Substitutions in a minibinder against a DUF4913 domain protein

The target was a DUF4913 domain-containing protein from Micromonosporaceae.

Target sequence: MADPEEILTAEVAQLRLDYDTADARLYTLEGTVEELETLISNSGAQPAEAKTPAEVELRYPDLESWVVEHFSLIYARQHGGAYRWCAAWWDHPEAIVRLESLWRSWEHLRTQPLGIELWCRERLDHHQPLLMGQAGPFAACTPDRHIPTTDLITRPAPDGWWDPPRANPPTP

Starting binder sequence: SLSEENFEQVKAIIRRHLAQPAETPEEKEELFREGQYLLQVVADYLTPDRIRQIRDILLDHMQ

The two are predicted to dock like this:
């Protein structure tokens, strides 16, 4: 039977190796970014015009332009597996909420060093499986068929239900 | 927008980055996300068709 102290020592060593590996990959990624930025700078190419006039803070003037021209192109996943998309995404209220959050955080983070990497890790990785997963708002949709979300059913609370408590607790 | 020669260089740089060793599914997914980030670095200088080409390179590399 392995000595418990030897097992813990090996686990700490493995954790340190994992950490160093992640740091090396980030360093390599930064080098690739710099190489791409240098290539673009040397090319003399100009960025596409912002979609809003007068060089305003937003790269895209509204959610639809960002979804159509950016999100749907870059973050597509293969169809038919774990991910679903609906061409009528705008008729799914939960999808609008999640995509608005993604777009607004993207607009904020894109101007910061490593901001898009943070956005991918903290926002996209969180929302994309919830938005496009099999249990998400598009679950009943296919590429050719849109099924709108049905409202959650509610009933009004009985009269007095929200009143401050008295000496008599509610019966079960 | 970028010349055709410069765009081919962009694709080559991204392919080289994706060629890094990735033994676990988690490492492969991380390279894919890094590829998406690299595409965003250059996306403002690309037409939609060129963005699709790089996106498809990323998707193909996951296999």
């Amino acid at each position: 039977m392995a000595d418990p102290e030897e097992i813990l020592t090996a686990e700490v060593a493995q954790l340190r190796l994992d950490y160093d590996t992640a740091d090396a990959r980030l360093y390599t990624l930064e080098g690739t970014v710099e190489e791409l930025e240098t290539l673009i700078s040397n090319s003399g190419a100009q960025p596409a015009e912002a979609k809003t006039p007068a060089e305003v803070e937003l790269r895209y003037p509204d959610l639809e332009s960002w979804v159509v021209e950016h999100f749907s192109l870059i973050y597509a996943r293969q169809h038919g597996g774990a991910y679903r998309w609906c061409a009528a995404w705008w008729d799914h209220p939960e999808a609008i909420v999640r995509l608005e959050s993604l777009w607004r955080s993207w607009e904020h983070l894109r101007t910061q060093p490593l901001g898009i990497e943070l956005w991918c890790r903290e926002r996209l990785d969180h929302h994309q499986p919830l938005l496009m997963g099999q249990a998400g708002p598009f679950a009943a949709c296919t590429p050719d068929r849109h099924i709108p979300t049905t409202d959650l059913i509610t009933r009004p609370a009985p009269d007095g239900w929200w009143d401050p408590p008295r000496a008599n607790p509610p019966t079960p | 927008s970028l010349s055709e020669e410069n765009f081919e260089q962009v694709k080559a740089i991204i392919r080289r980055h994706l060629a890094q060793p990735a033994e676990t599914p988690e490492e492969k997914e991380e390279l894919f996300r890094e590829g998406q980030y690299l595409l965003q670095v250059v996306a403002d200088y690309l037409t939609p068709d060129r963005i699709r080409q790089i996106r498809d390179i990323l998707l193909d590399h996951m296999q």

All structures were computed, and every verdict on binding was drawn from those models rather than from measurement.

1. The Asn6→Asp, Glu30→Gln variant was predicted to bind about as well as the template, meaning the best design so far. In the binder's first helix, Asn6 had grazed target Leu39 and Ser43, whereas Asp6 rested against Leu39. In its second helix, Gln30 gave up a faint contact with target Arg25. Neither substitution was kept.

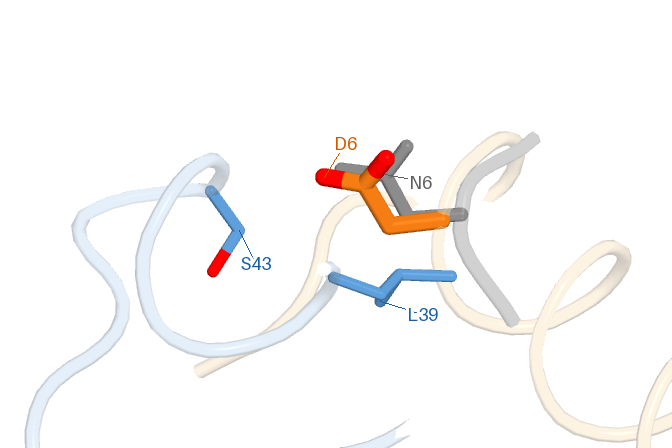
Asn6→Asp beside target Leu39 and Ser43, with the old side chain gray, the new one orange and target residues blue. These views use one predicted model apiece and draw its polar contacts as dashes; only those that persist from model to model count as bonds in the text.

2. If tested, Gln40→Glu with Thr47→Ser would be expected to come out ahead of the template. Gln40, in the second helix, had hydrogen-bonded to target Tyr75 and Trp106. Glu40 kept these bonds, added one to His70 and stayed against Ile116, plausibly because a carboxylate accepts hydrogen bonds through both oxygens. Loop position 47 made no lasting target contact in either form, so Glu40 was the likelier cause, although the two were not separated. This variant became the template.

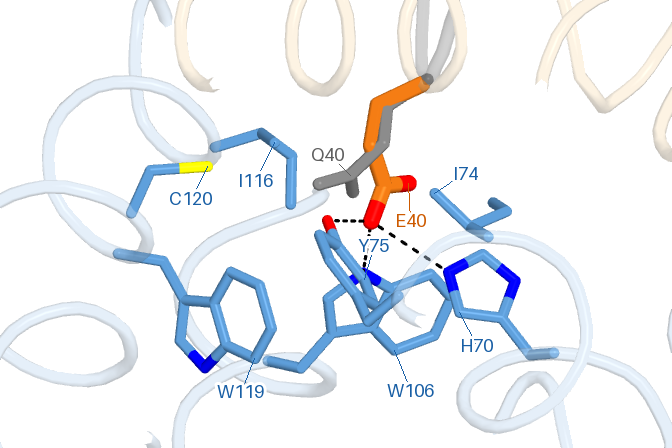
Gln40→Glu among target His70, Ile74, Tyr75, Trp106 and Ile116.

3. Ile14→Met with Glu40→Ser brought a predicted decline in affinity. Ser40 only brushed target Ile74, Tyr75 and Ile116 and formed none of the glutamate's hydrogen bonds, probably for lack of reach. In the first helix, Met14 lost the slight contact Ile14 had with target Leu36. The loss at position 40 looked more consequential, but either could have contributed, and both were discarded.

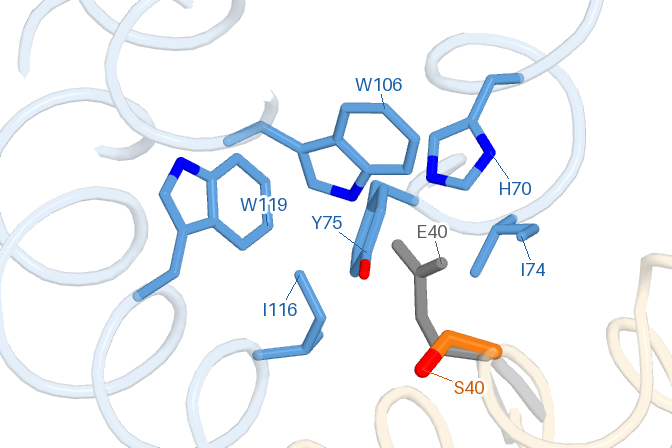
Glu40→Ser with target His70, Tyr75, Trp106 and Ile116.

4. For the Ser1→Glu variant, modelled binding was essentially unchanged. Both residues merely skimmed target Ala45 and Gln46 from the binder's amino terminus. Neighboring Leu2 lost its contact with Ala45 at no evident cost, suggesting that this end contributed little. The template was retained.

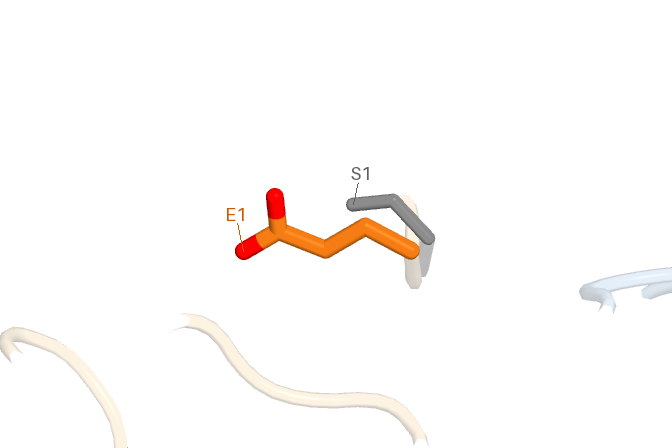
Ser1→Glu, with no target residue near enough to be drawn.

5. Glu40→Ala was expected to fall far behind the template. A methyl group cannot hydrogen-bond, and Ala40 lost the links to target His70, Tyr75 and Trp106, keeping only a light touch on Tyr75 and Ile116. As a lone substitution, it showed how much the modelled interface relied on the glutamate, which stayed.

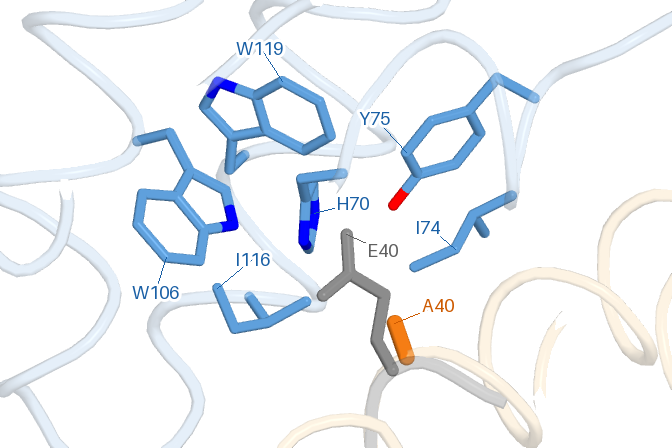
Glu40→Ala with target His70, Tyr75, Trp106 and Ile116.

6. With Glu40→Lys, predicted affinity dropped. Lysine has length, but its positive amine donates hydrogen bonds and cannot accept them, an apparent mismatch for this site. Lys40 lay against target Tyr75 without the former bonds, and binder Glu29 and Phe32 lost their salt bridge and packing, respectively, with target Arg77. The substitution was rejected.

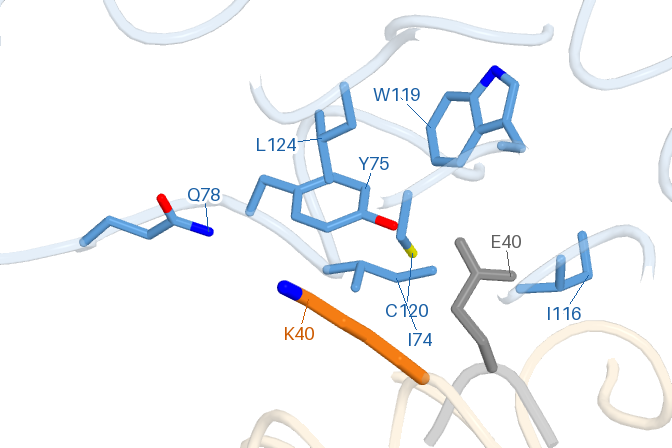
Glu40→Lys near target Ile74, Tyr75, Ile116 and Trp119.

7. The Arg33→Phe variant was predicted to bind less well. From the second helix, Arg33 had formed a salt bridge with target Asp125, a hydrogen bond with Gln128 and a contact with Leu124. Phe33 simply leaned on target Arg77. It removed the like-charge pairing between the two arginines, but the lost polar bonds apparently mattered more, and Arg33 was kept.

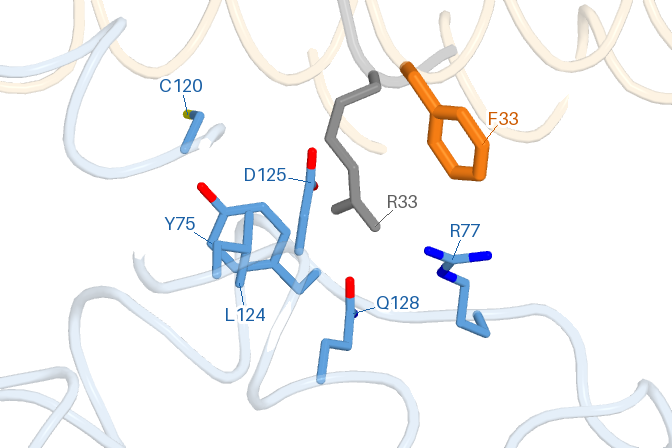
Arg33→Phe near target Arg77, Leu124, Asp125 and Gln128.

8. Tyr37→Arg with Glu40→Phe was expected to trail the template. Tyr37, in the second helix, had covered target Leu29, Val33, Ile116 and Glu117, a largely nonpolar patch suited to a ring. Neither Arg37 nor Phe40 held any consistent contact with the target. Because both sites were lost together, the cost could not be apportioned, and neither substitution went forward.

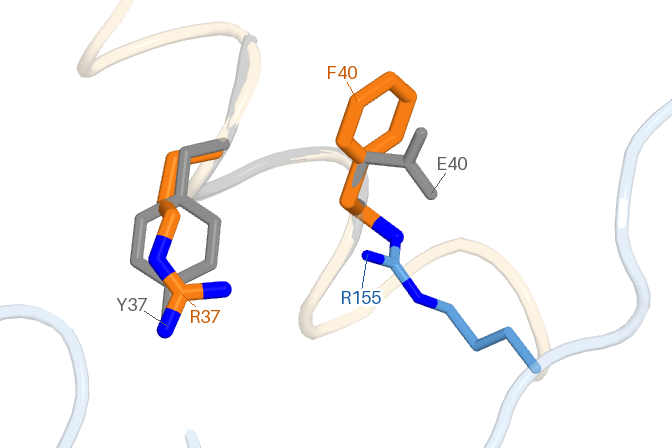
Glu40→Phe and Tyr37→Arg with target Arg155, the old binder superimposed on the new pose.

9. Glu40→His produced a large decline in computed affinity. The imidazole sat against target Trp106 and Ile116 but made none of the glutamate's hydrogen bonds. Occupying the site was evidently not enough, and the template stood.

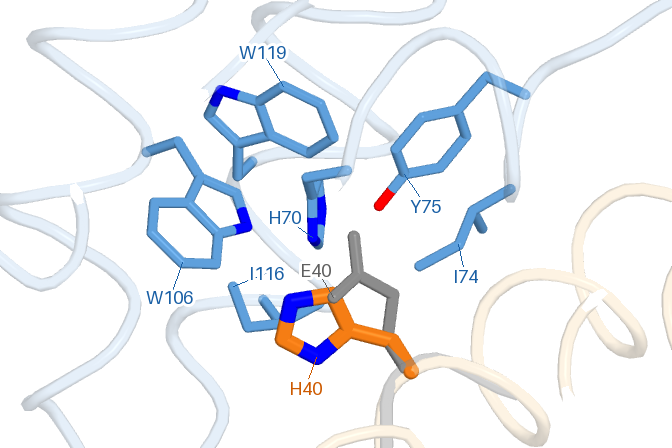
Glu40→His among target His70, Tyr75, Trp106 and Ile116.

10. For the Ile13→Leu variant, no real difference in binding was predicted. Both isomers lay against target Glu35 and Leu36 from the first helix, so this spot seemed to accept an aliphatic side chain with either branching pattern. Ile13 remained.

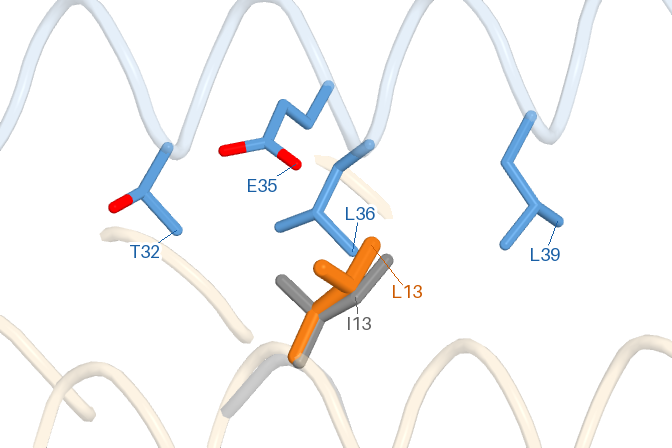
Ile13→Leu beside target Thr32, Glu35, Leu36 and Leu39.

11. In a test, Glu40→His with Gln63→Asn would be expected to finish far behind the template. This time His40 did hydrogen-bond to target Tyr75 and Trp106, although it only touched His70. The binder's last residue grazed target Gln78 in either form. Since histidine had fared similarly on its own, the glutamate's charge or geometry probably mattered beyond simply forming hydrogen bonds. The pair was set aside.

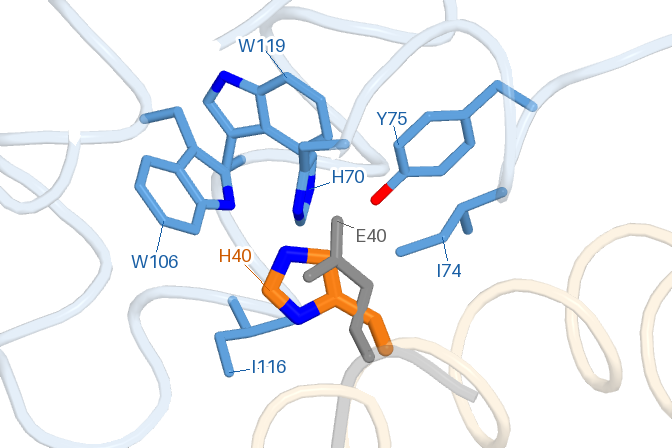
Glu40→His with target His70, Ile74, Tyr75 and Trp106.

12. Asp44→Ala with Arg55→Trp lowered the predicted affinity. Ala44, in the loop after the second helix, kept the backbone hydrogen bond to target Ala48 but lost the salt bridge to Arg59. In the third helix, Arg55 had bonded to the backbone of target Leu73 and lain across Ile74 and Ala76, whereas Trp55 found no stable partner. The binder also shifted, and Arg33 lost its salt bridge to target Asp125. Neither substitution could be blamed alone, and both were dropped.

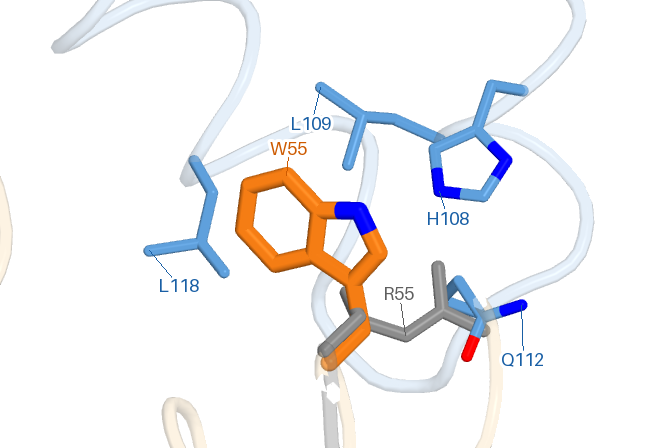
Arg55→Trp with target His108, Leu109, Gln112 and Leu118, the old binder superimposed on the new pose.

13. The Leu39→Met variant was modelled as binding much like the template. Methionine, similarly nonpolar, preserved this second-helix contact with target Ile74. Elsewhere, binder Leu31 reached target Arg25, while Arg55 drew away from target Ile74 and Ala76. With no net benefit, Leu39 was retained.

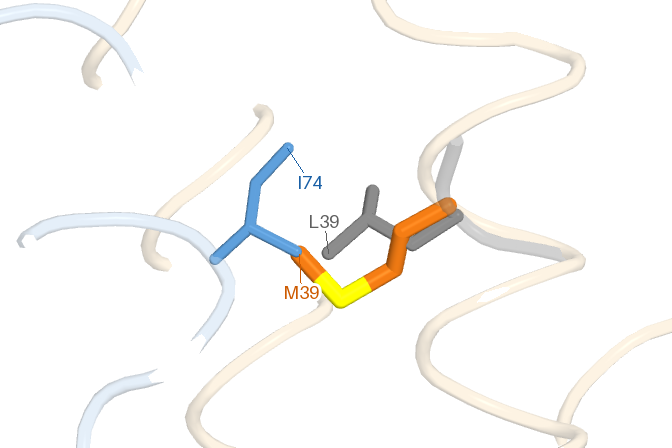
Leu39→Met next to target Ile74.

14. Val42→Trp with Arg55→Phe was expected to rank well below the template. At the end of the second helix, Trp42 kept valine's contacts with target Leu36 and Ile40 and added Glu37, but binder Tyr37 lost hold of target Val33. Phe55 still covered target Ile74 and Ala76 yet could not bond to the Leu73 backbone. Crowding by the indole, the missing hydrogen bond or both may have been responsible. Neither was adopted.

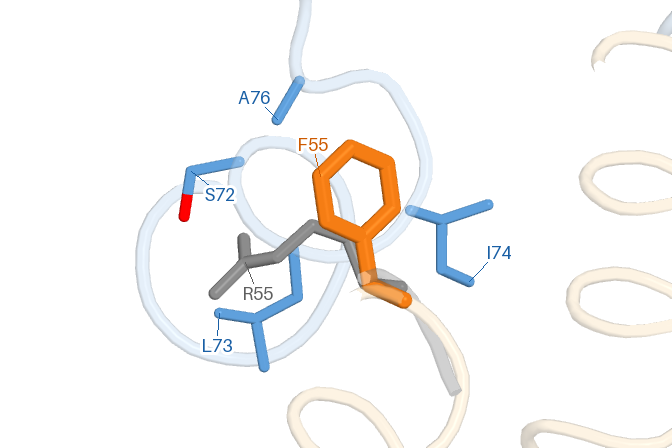
Arg55→Phe beside target Ser72, Leu73, Ile74 and Ala76.

15. Gln36→Glu gave a decrease in predicted affinity. Gln36 had rested on target Tyr75, whereas Glu36 hydrogen-bonded to it and touched Ile74. However, binder Glu40, one helical turn away, lost its bond to target Trp106. The neighboring carboxylates may have repelled each other or competed for Tyr75, so that a new bond came at the expense of an established one. Gln36 stayed.

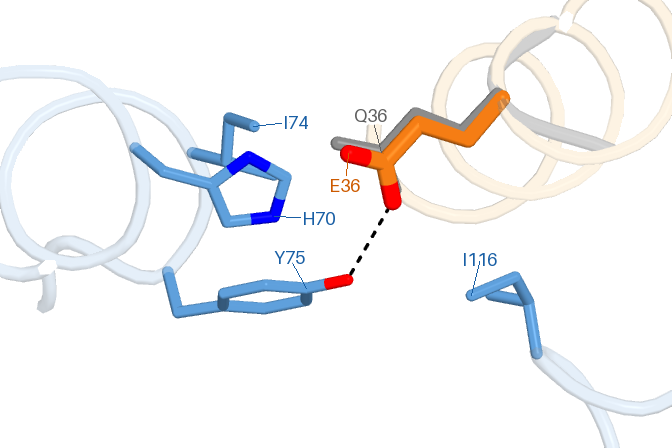
Gln36→Glu near target His70, Ile74, Tyr75 and Ile116, the old binder superimposed on the new pose.

16. For the Asp44→Arg, Arg52→Tyr variant, much weaker binding was predicted. Arg44 kept its contacts with target Pro47 and the Ala48 backbone, but put a positive charge where aspartate had paired with target Arg59. In the third helix, Tyr52 lost arginine's contact with target Leu73, and binder Arg55 lost its bond to that residue's backbone. The charge reversal was a plausible cause, though not an isolated one, and the pair was rejected.

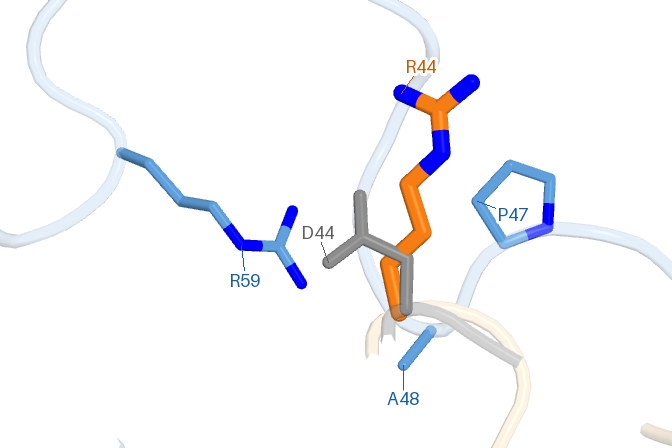
Asp44→Arg with target Pro47, Ala48 and Arg59.

17. Ile14→Arg was expected to place far behind the template. Ile14 had only grazed target Leu36. Arg14 formed a salt bridge with target Glu34 and touched target Glu30, Val33 and Glu37, but in a shifted pose where binder Leu2, Gln9 and Val10 left their former partners. The isoleucine may have helped hold the binder's helices together, or the arginine may have drawn them toward the acidic patch. Ile14 was kept.

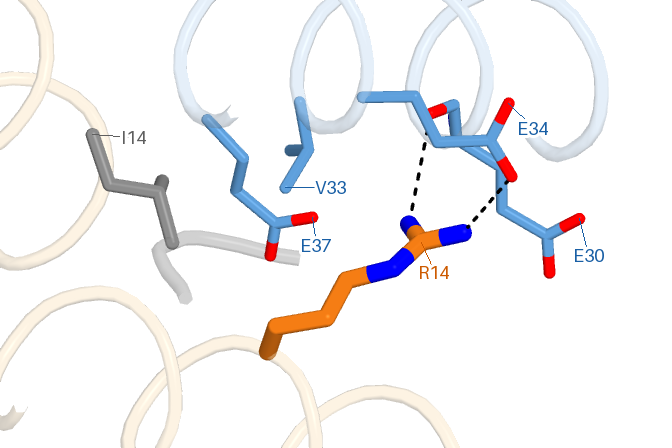
Ile14→Arg with target Glu30, Val33, Glu34 and Glu37, the old binder superimposed on the new pose.

18. Leu38→Tyr reduced the computed affinity. From the second helix, both side chains met target Leu29, Thr32, Val33 and Leu36. However, binder His17 lost its contacts with target Thr28 and Leu29 and its hydrogen bond to Thr32, suggesting that the larger ring pushed the first helix aside. The template was unchanged.

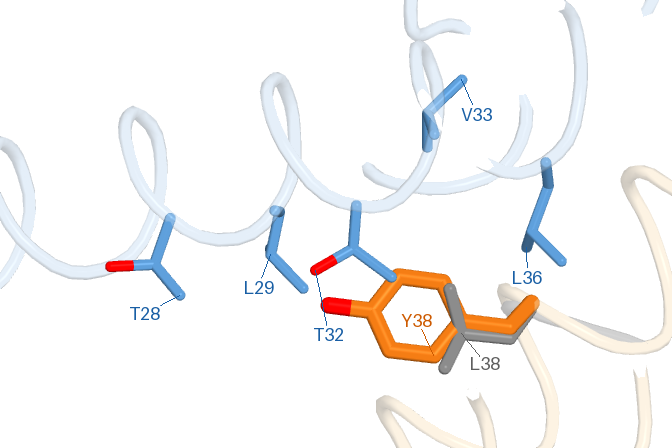
Leu38→Tyr against target Thr28, Leu29, Thr32, Val33 and Leu36.

19. The His61→Phe variant was predicted to bind better. Position 61, late in the third helix, had no persistent target contact with either side chain. Binder Leu31 gained a contact with target Arg25, but that had also appeared with Leu39→Met without benefit, so the contacts did not explain the result. Better packing within the binder was one possibility. This variant became the template.

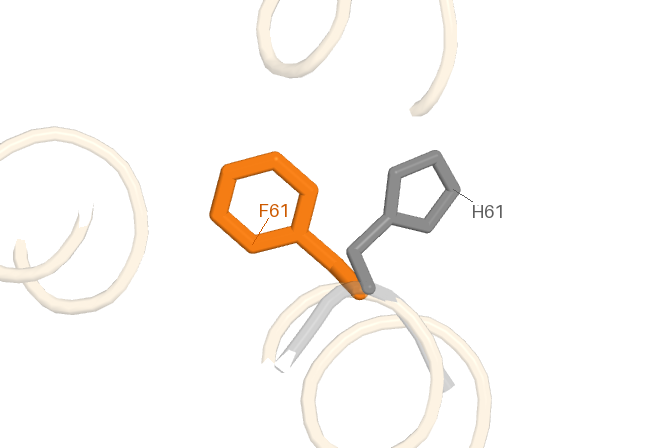
His61→Phe, with no target residue close enough to be shown.

The best design overall carried Gln40→Glu, Thr47→Ser and His61→Phe, and was predicted with a confident interface and far better binding than the starting design.

Final binder sequence: SLSEENFEQVKAIIRRHLAQPAETPEEKEELFREGQYLLEVVADYLSPDRIRQIRDILLDFMQ

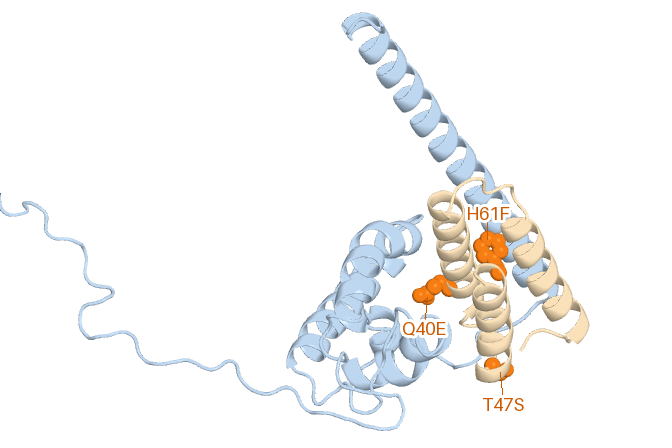
The final complex, with the target pale blue, the binder pale orange and side chains that differ from the start as orange spheres.

Above all, the predictions favored glutamate at binder position 40, hydrogen-bonded to target His70, Tyr75 and Trp106. Variants with a small, positive or aromatic residue there all fell behind, as did one with a second carboxylate at position 36. The models also preferred Arg33 facing target Asp125 and Gln128. Less certainly, because they were altered only in pairs, they favored Asp44 opposite target Arg59 and Arg55 at the backbone of target Leu73.

Along the target helix bearing Leu29, Val33, Leu36 and Ile40, the predictions favored nonpolar side chains of fitting size: Leu38 and, on paired evidence, Tyr37 and Val42. Conservative aliphatic exchanges were tolerated at binder positions 13 and 39, and Phe61 was preferred despite lying off the interface. The models argued against a bulky ring at position 38, arginine at position 14, and new contacts gained by displacing existing ones.